# Tuning a minibinder against a PepSY-like protein from Alistipes

The target was a putative beta-lactamase-inhibitor-like, PepSY-like domain-containing protein from Alistipes. The sequence used here may be just one domain of it.

Target sequence: MKQTMIRLLALALFAGATACSDDDAITPPDAVRHTFTGMFPRAVDVEWERRASYLVAEFDDAGSDTEAWFDNAGKWYMTETESHYTALPEAVRTAFETGDYASWRIDDVERILHHVRGTLHALDVERGAQEYELYYTDDGTLWQAVPDIDGLRDELLP

Starting binder, 64 residues: QYFTRAEFERDLERFIDYMESLGVSEEELAAKAADFARTYPKNRARKARRKYRRAARRGEPPPQ

Predicted starting complex, target first:
């Protein structure tokens, strides 16, 4: 019964959201632009958008698809960079190959630099209809396994 | 459009199941499901753009 009410409300909000097609493209404040330019002097094809309270740059950084999160004051929070399986630390590859997800197909690999947690390695894995994002630390510790739901916001930042 | 209503409903069920596995309260679940629903079209569009961008950079055909 309670989940029925939640579903009905969510469907109504979804219908409203699909009717409103605002573009999210923005121009960042000078503070954000200055921090970004200092951190990523080789960035090309830069596009900015707002995601909740964050300003996010999507760009090419030396051939790698990259996203970087900032607040309005220009504080950096996180960078996600396209990667691949063979670039993972050996400890991470060993942990994956000996863990519960060893038989799952790897759809994507990203390297994450997080302002609190440091380096994380994200593996998007699937098996049939099940999809997860696995977050490893450099030493091969599986920190989290999160369902990879297409509409799910990034849970790495509040 | 990058998604169907059926896909949204499926993803919403997966989201609700995940939130319940974390032990969130009914009140918190309602708020999180509302936010999920409000942002779903934009999040799906962003995922689609990322796939196209990465395929293009690799010289691959665009994804379906």
């Amino acid at each position: 019964m309670k989940q029925t009410m939640i579903r009905l409300l969510a469907l109504a909000l979804f219908a409203g959201a699909t009717a409103c097609s605002d573009d999210d493209a923005i121009t960042p404040p000078d503070a954000v632009r200055h921090t970004f330019t200092g951190m990523f002097p080789r960035a090309v094809d830069v596009e900015w958008e707002r995601r909740a309270s964050y300003l996010v740059a999507e760009f090419d950084d030396a051939g790698s698809d990259t996203e970087a999160w900032f607040d309005n004051a220009g504080k950096w929070y996180m960078t996600e960079t396209e990667s691949h399986y063979t670039a993972l630390p050996e400890a991470v590859r060993t942990a994956f190959e000996t863990g519960d997800y060893a038989s799952w197909r790897i759809d994507d690999v990203e390297r994450i630099l997080h302002h609190v947690r440091g380096t994380l390695h994200a593996l998007d894995v699937e098996r049939g209809a099940q999809e997860y994002e696995l977050y490893y630390t450099d030493d091969g510790t599986l920190w989290q396994a999160v369902p990879d739901i297409d509409g799910l916001r990034d849970e790495l930042l509040p | 459009q990058y998604f169907t209503r059926a896909e949204f409903e499926r993803d919403l069920e997966r989201f609700i199941d995940y939130m319940e596995s974390l032990g969130v309260s009914e009140e918190e679940l309602a708020a999180k499901a509302a936010d999920f629903a409000r942002t779903y079209p934009k999040n799906r569009a962003r995922k689609a753009r990322r796939k196209y961008r990465r395929a293009a950079r690799r010289g691959e055909p665009p994804p379906q």

The site spanned three parts of the target: a largely hydrophobic N-terminal helix (I6, A10, L13, F14), a stretch near the C-terminus (P147 to L156), and strands rich in acidic residues (E58, D65, E82, E110). The binder addressed them with two helices.

All structures and outcomes here were computed by a structure prediction model, with nothing measured in an assay. In each round, a script mutated the best design so far, called the reference, and the variant was compared with it.

Round 1. N43D changed a residue in the binder's second helix that lay against target G151 and hydrogen-bonded to its backbone. It yielded a binder predicted to grip the target about as firmly as the reference, and was not kept. D43 still touched G151 but lost the hydrogen bond, while binder Y18 and Y40 picked up target L152 and D150. Either the bond was worth little or the new contacts made up for it.

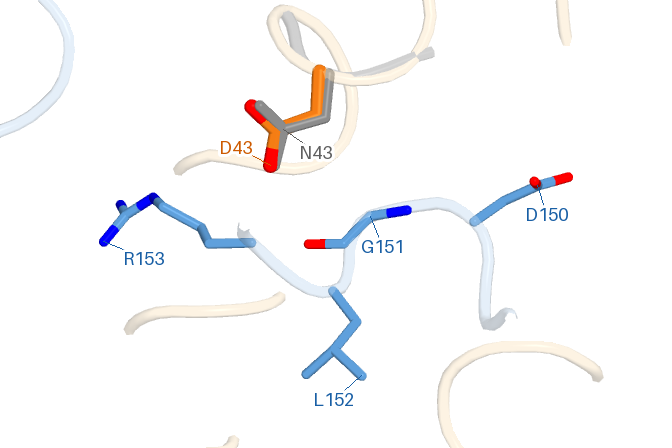
N43D near target D150, G151 and L152, with the old side chain in gray, the new one in orange and target residues in blue. Here and below, any dashes link polar atoms that lie close in one sampled model; the text goes by what most predictions agree on, which may be fewer bonds.

Round 2. The binder was changed by E9S, D11Y, R50N and R53K. In its first helix, E9 had grazed target L11 and D11 had rested on target I149. In the second, R50 and R53 had formed salt bridges across target E58, D65, E67 and E110. What followed for predicted binding was severe impairment, and the variant was dropped. The model could not place it with confidence. Weaker pairing with the acidic strands was a plausible cause, though the bulky new tyrosine could also have contributed.

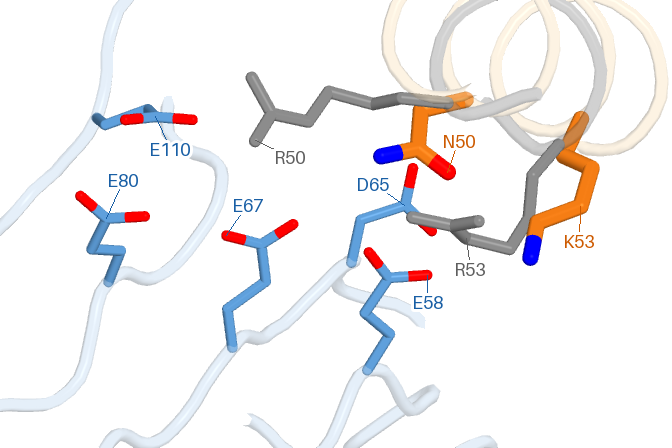
R50N and R53K, shown with target E58, D65, E67 and E110.

Round 3. R38K, N43D and K47R altered second-helix residues that touched target L13, G151 and D150, respectively. In the model, the set appeared to be neutral, so the reference stayed. K38 kept L13, D43 only brushed the target, and R47 formed salt bridges with target D148 and D150. Those pairings may have been offset by small losses elsewhere, including binder F8's contact with target A10.

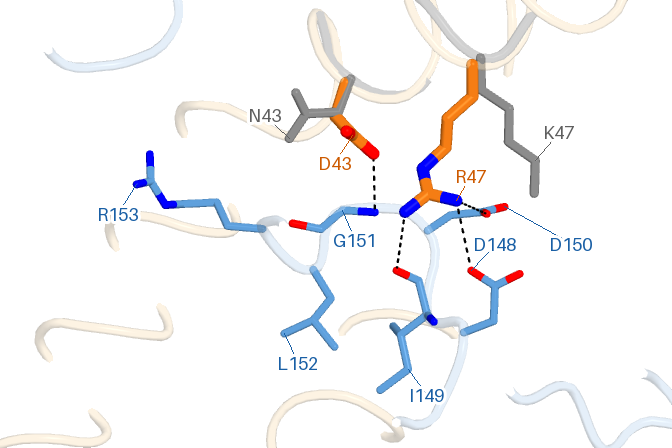
K47R and N43D beside target D148, D150 and G151.

Round 4. F8W, R14M, A30R and P41L came together. Binder F8, A30 and P41 had lain along the target's N-terminal segment, from I6 to T18, while R14 had touched target I149 and hydrogen-bonded to the backbone of D148. Predicted binding held, and none was carried forward. W8 spread across target A10, L13, F14 and A17, and L41 met target C20. However, M14 lost the hydrogen bond, R30 made no lasting contact, and binder E13 lost its salt bridge to target R7. Gains and losses may have cancelled.

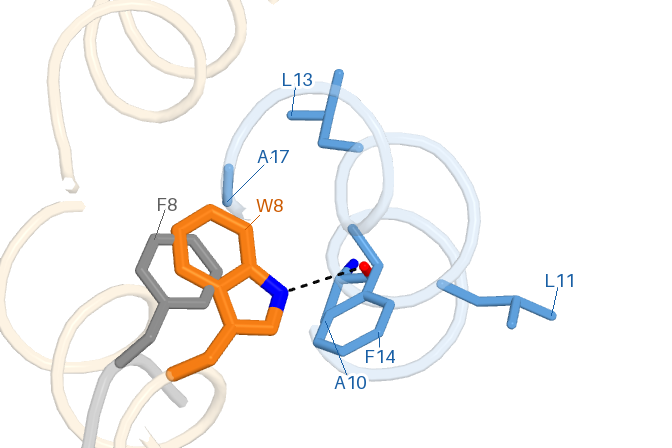
F8W against target A10, L11, L13, F14 and A17.

Round 5. A30M enlarged a small second-helix residue that touched target I6. With it, the modelled binder held the target about as firmly as before, and the reference was unchanged. Methionine kept I6 and also reached target L9. The hydrophobic helix seemed to have room for a longer side chain here, without rewarding it.

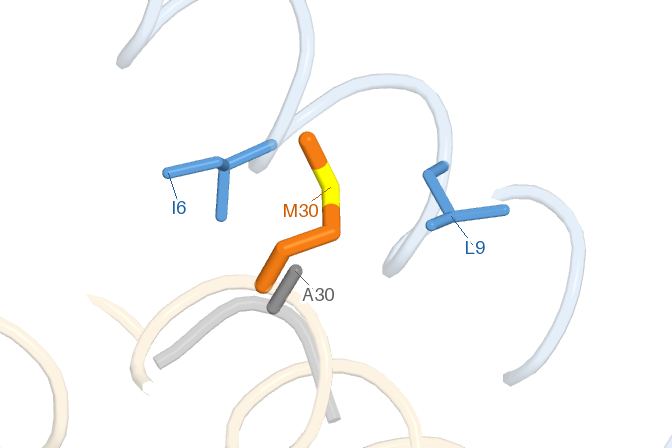
A30M next to target I6 and L9.

Round 6. R5Q, L12F and K42P replaced binder R5, which lay on target L11 and F14, L12, which touched target A10, and K42, which formed a salt bridge with target D24. This binder was predicted to underperform the reference by a wide margin and was discarded. It took a different pose, with Q5 on target F14, F12 against I6, L9, A10 and L13, and P42 beside I149 and D150. Proline lacks the backbone NH that a helix relies on, so it may have distorted the second helix, but the larger F12 could also have moved the binder.

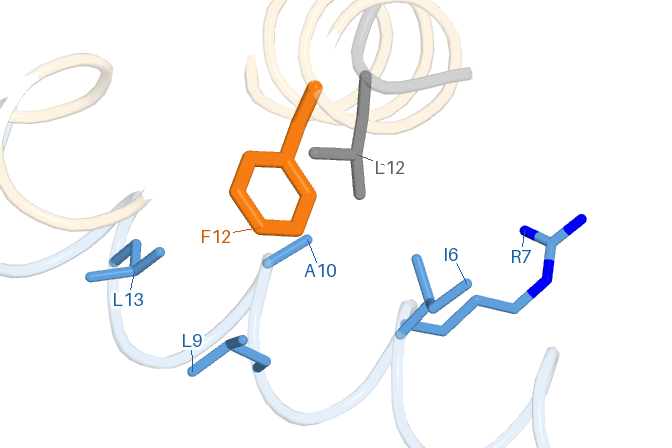
L12F with target I6, L9, A10 and L13.

Round 7. R5W put a large aromatic ring in the first helix, where arginine had touched target L11 and F14. It yielded a binder expected to grip just as firmly as the reference, and was not retained. W5 kept both partners and added target A10. The pose shifted, bringing binder F3 and F8 onto target L13 while other contacts fell away. Position 5 apparently did not need its positive charge.

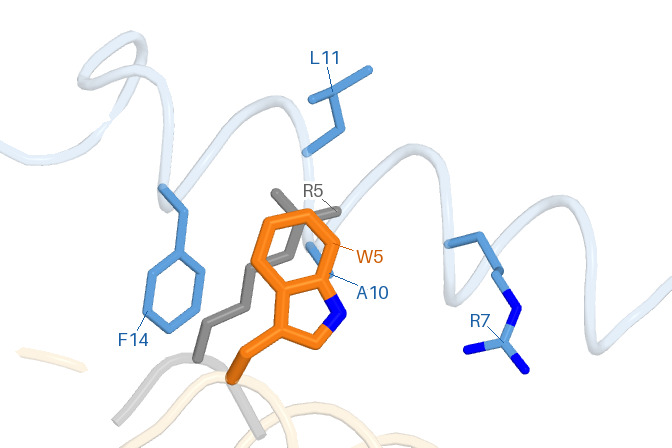
R5W alongside target A10, L11 and F14.

Round 8. The next mutations were F15L, A34M and R50A. Binder F15 had rested on target L152, A34 had skimmed target L13, and R50 had paired with target E67 and E110. Computed binding was heavily impaired, so the reference stood. No reliable placement emerged. As in round 2, removal of binder R50 accompanied a large drop, which hinted that its charge mattered, but shrinking F15 or enlarging A34 could have been responsible too.

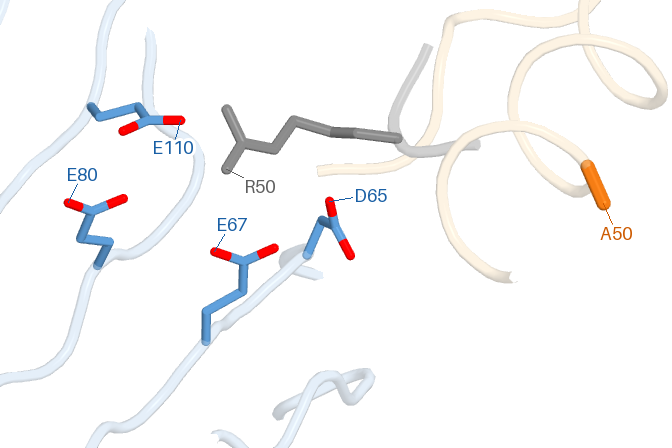
R50A overlaid on the reference pose, with target D65, E67, E80 and E110.

Round 9. Y18F, A30M, R38K and Y52F were combined. Binder Y18 had touched target V146 and P147, A30 had touched I6 and R38 had touched L13, while Y52 had no steady partner. The set appeared to boost modelled binding and became the reference. F18 lay against target V146 and L152, M30 added L9, K38 kept L13, and F52 stayed out of contact. Binder R14, F15 and M19 also gained target P147, G151 and E155, respectively. Removing the tyrosine hydroxyl may have suited the nonpolar surface around L152. A30M alone had been neutral, but Y18F was never isolated and could not take sole credit.

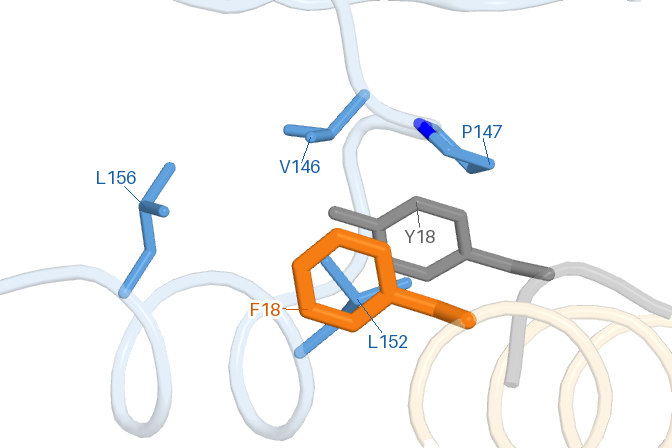
Y18F among target V146, P147, L152 and L156.

Round 10. F18P, K32R and R58E changed binder F18, on target V146 and L152, K32, paired with target E155, and R58, paired with target E82 and D108. Predicted binding worsened sharply, and the mutations were rejected. The model found no dependable arrangement for the complex. Two explanations were likely: proline removed an aromatic contact and could disrupt the first helix, and glutamate brought a negative charge to an acidic patch.

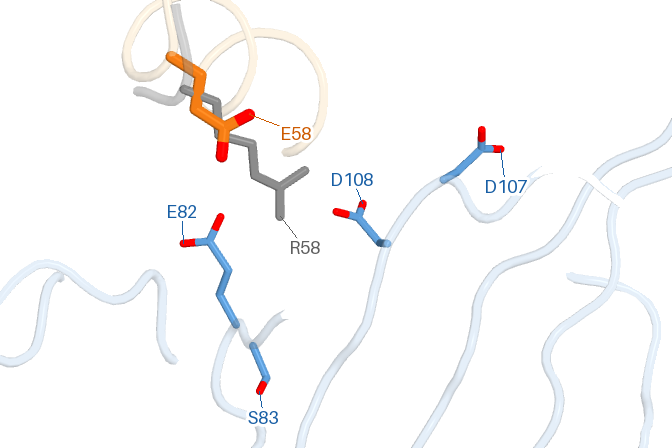
R58E overlaid on the reference pose, near target E82, D107 and D108.

Round 11. R14H altered a first-helix residue that now lay against target P147 and I149. With histidine there, the binder was predicted to hold the target more firmly, and it became the reference. H14 had the same partners, so the contacts alone did not explain the gain. A compact, mostly uncharged ring may have fitted these nonpolar residues better than a long, charged arginine. As a lone mutation, it could be credited with the result.

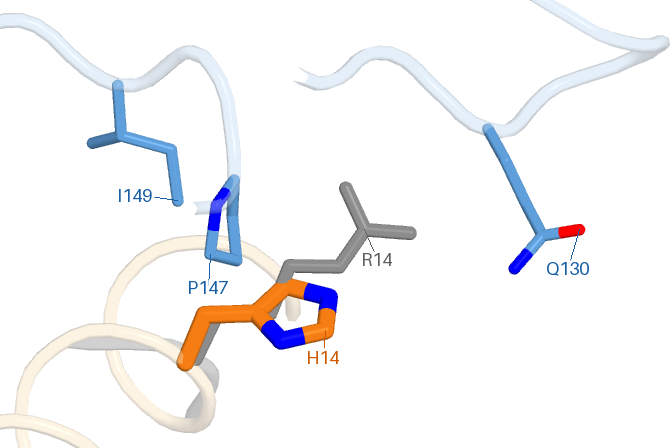
R14H beside target Q130, P147 and I149.

Round 12. E7D changed a binder residue with no regular target contact, while H14R and K38R restored the original arginines opposite target P147 and I149 and opposite target L13. The resulting binder underperformed the reference in the prediction and was set aside. All three positions kept their previous contacts, or lack of them. The decline agreed with round 11's preference for histidine, although the other mutations may have shared in it.

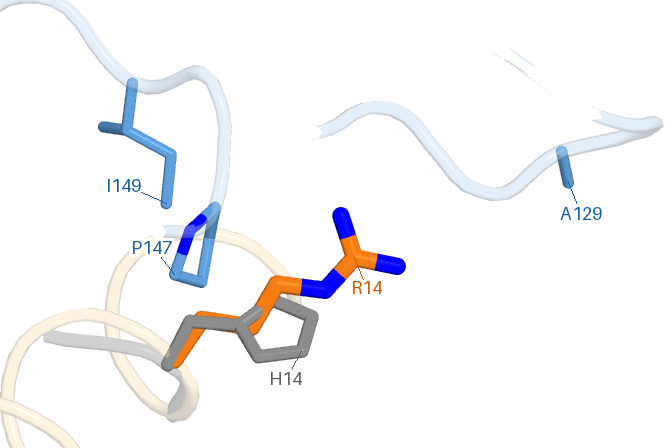
H14R with target A129, P147 and I149.

Round 13. F18Q, M19L and R58M replaced binder F18, then touching target V146, L152 and L156, M19, touching target E155, and R58, bridging target E82 and D108. They yielded a binder predicted to grip far less firmly, which was not kept. Its position on the target was uncertain. As in round 10, both the ring at 18 and the positive charge at 58 were gone, so either loss could have mattered, as could M19L.

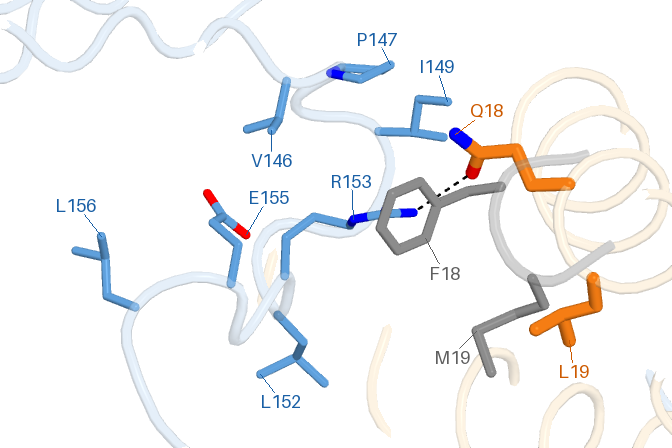
F18Q and M19L, shown with target V146, L152, E155 and L156.

Round 14. The binder was changed by R5L, D35S and K47R. Its R5 had touched target F14, D35 had no consistent partner, and K47 had by now formed salt bridges with target E131 and D148. What followed was a predicted enhancement of binding, and this variant became the reference. The mutated positions kept their partners, while binder F3 reached target L13 and F8 reached L9 and L13. Similar contacts had appeared in round 7 without benefit, so they were an incomplete explanation. Leucine may have suited target F14, and D35S removed a negative charge from a binder facing an acidic target. K47R had also been in round 3's neutral set, leaving the cause unresolved.

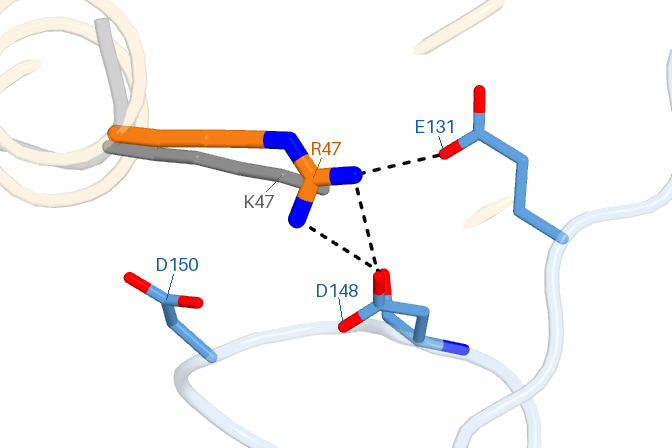
K47R near target E131, D148 and D150.

Round 15. D11F, D17Y, R47N and R57N each removed a charge. Binder D11 had touched target I149, and the others had formed salt bridges: D17 with target K2, R47 with E131 and D148, and R57 with D60 and E82. The set appeared to compromise computed binding badly and was abandoned. The model settled on no trustworthy pose. Losing charge pairs on both helices was a likely cause, though the new aromatic rings might also have been hard to accommodate.

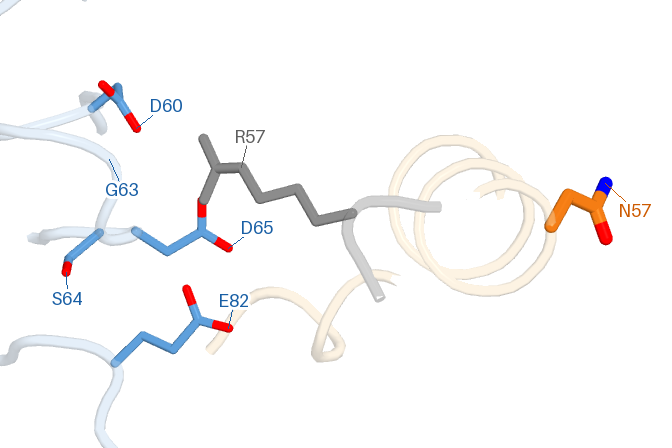
R57N overlaid on the reference pose, with target D60, D65 and E82.

Round 16. E13D, F36E and A37N affected both helices. Binder E13 had touched target I6, paired with K2 and hydrogen-bonded to Q3. F36 had rested on target I149 and G151, and A37 on target L9. Modelled binding worsened greatly, so the reference remained. The binder adopted another pose, in which none of the new residues made steady contact. Polar side chains at 36 and 37 probably suited their nonpolar partners poorly, and the shorter aspartate may have lacked glutamate's reach.

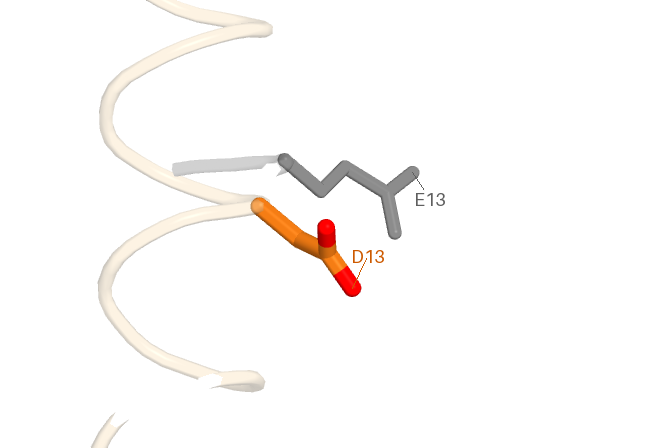
E13D, with the reference binder overlaid on the variant's pose.

Round 17. H14E, F18Q, K42F and R54M were made together. Binder H14 had touched target P147 and I149, and F18 had touched L152, E155 and L156. K42 had contacted target D24 and the backbone of target R50, while R54 had formed salt bridges with target D65, D108 and E110. With these mutations, the binder was predicted to hold the target much less firmly, and they were dropped. It could not be positioned reliably. The set plausibly weakened both the ring contacts in the first helix and the charge pairing in the second.

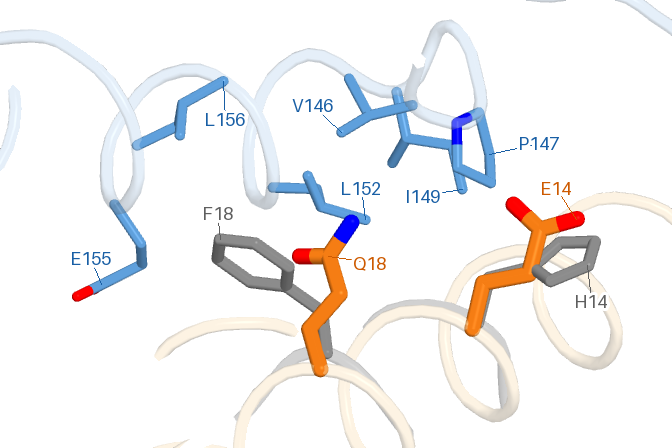
F18Q and H14E overlaid on the reference pose, with target P147, I149, L152 and L156.

The best design overall came from round 14 and carried R5L, R14H, Y18F, A30M, D35S, R38K, K47R and Y52F. Its predicted binding was far better than the starting binder's, and its modelled interface was confident.

Final binder: QYFTLAEFERDLEHFIDFMESLGVSEEELMAKAASFAKTYPKNRARRARRKFRRAARRGEPPPQ

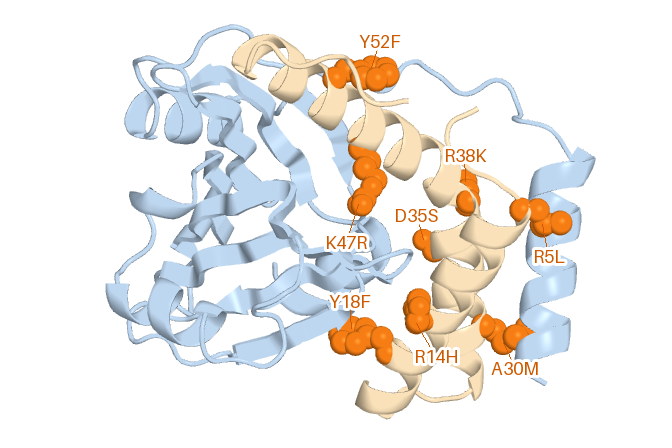
The final complex, with the target in pale blue, the binder in pale orange and side chains that differ from the start as orange spheres.

The predictions favored a hydrophobic face for the target's N-terminal helix. Binder F3, L5, F8, L12, I16, M30, A37 and P41 covered it from M5 to F14, and binder E13 and D17 paired with target K2 at its end. Extra bulk alone at binder position 5 or 30 brought no predicted gain.

Against the target's C-terminal stretch, the predictions favored rings: binder H14 on P147 and I149, F15 and F18 around L152, and F36 on I149 and G151. Histidine over arginine at 14 was the only improvement traced to a single mutation. For the target's acidic residues, the favored design offered positive side chains, with binder R53, R54, R57 and R58 across the strands, R46 and R47 near D148 and D150, and K32 at E155.

The changes to avoid, according to the predictions, were prolines at helical positions 18 and 42, replacement of the rings at 15, 18 and 36, and neutral or acidic residues in place of the arginines at 47, 50, 54, 57 and 58. Each was seen only alongside other mutations, so these cautions were inferences, particularly for binder R50, which had no steady target contact in the final model.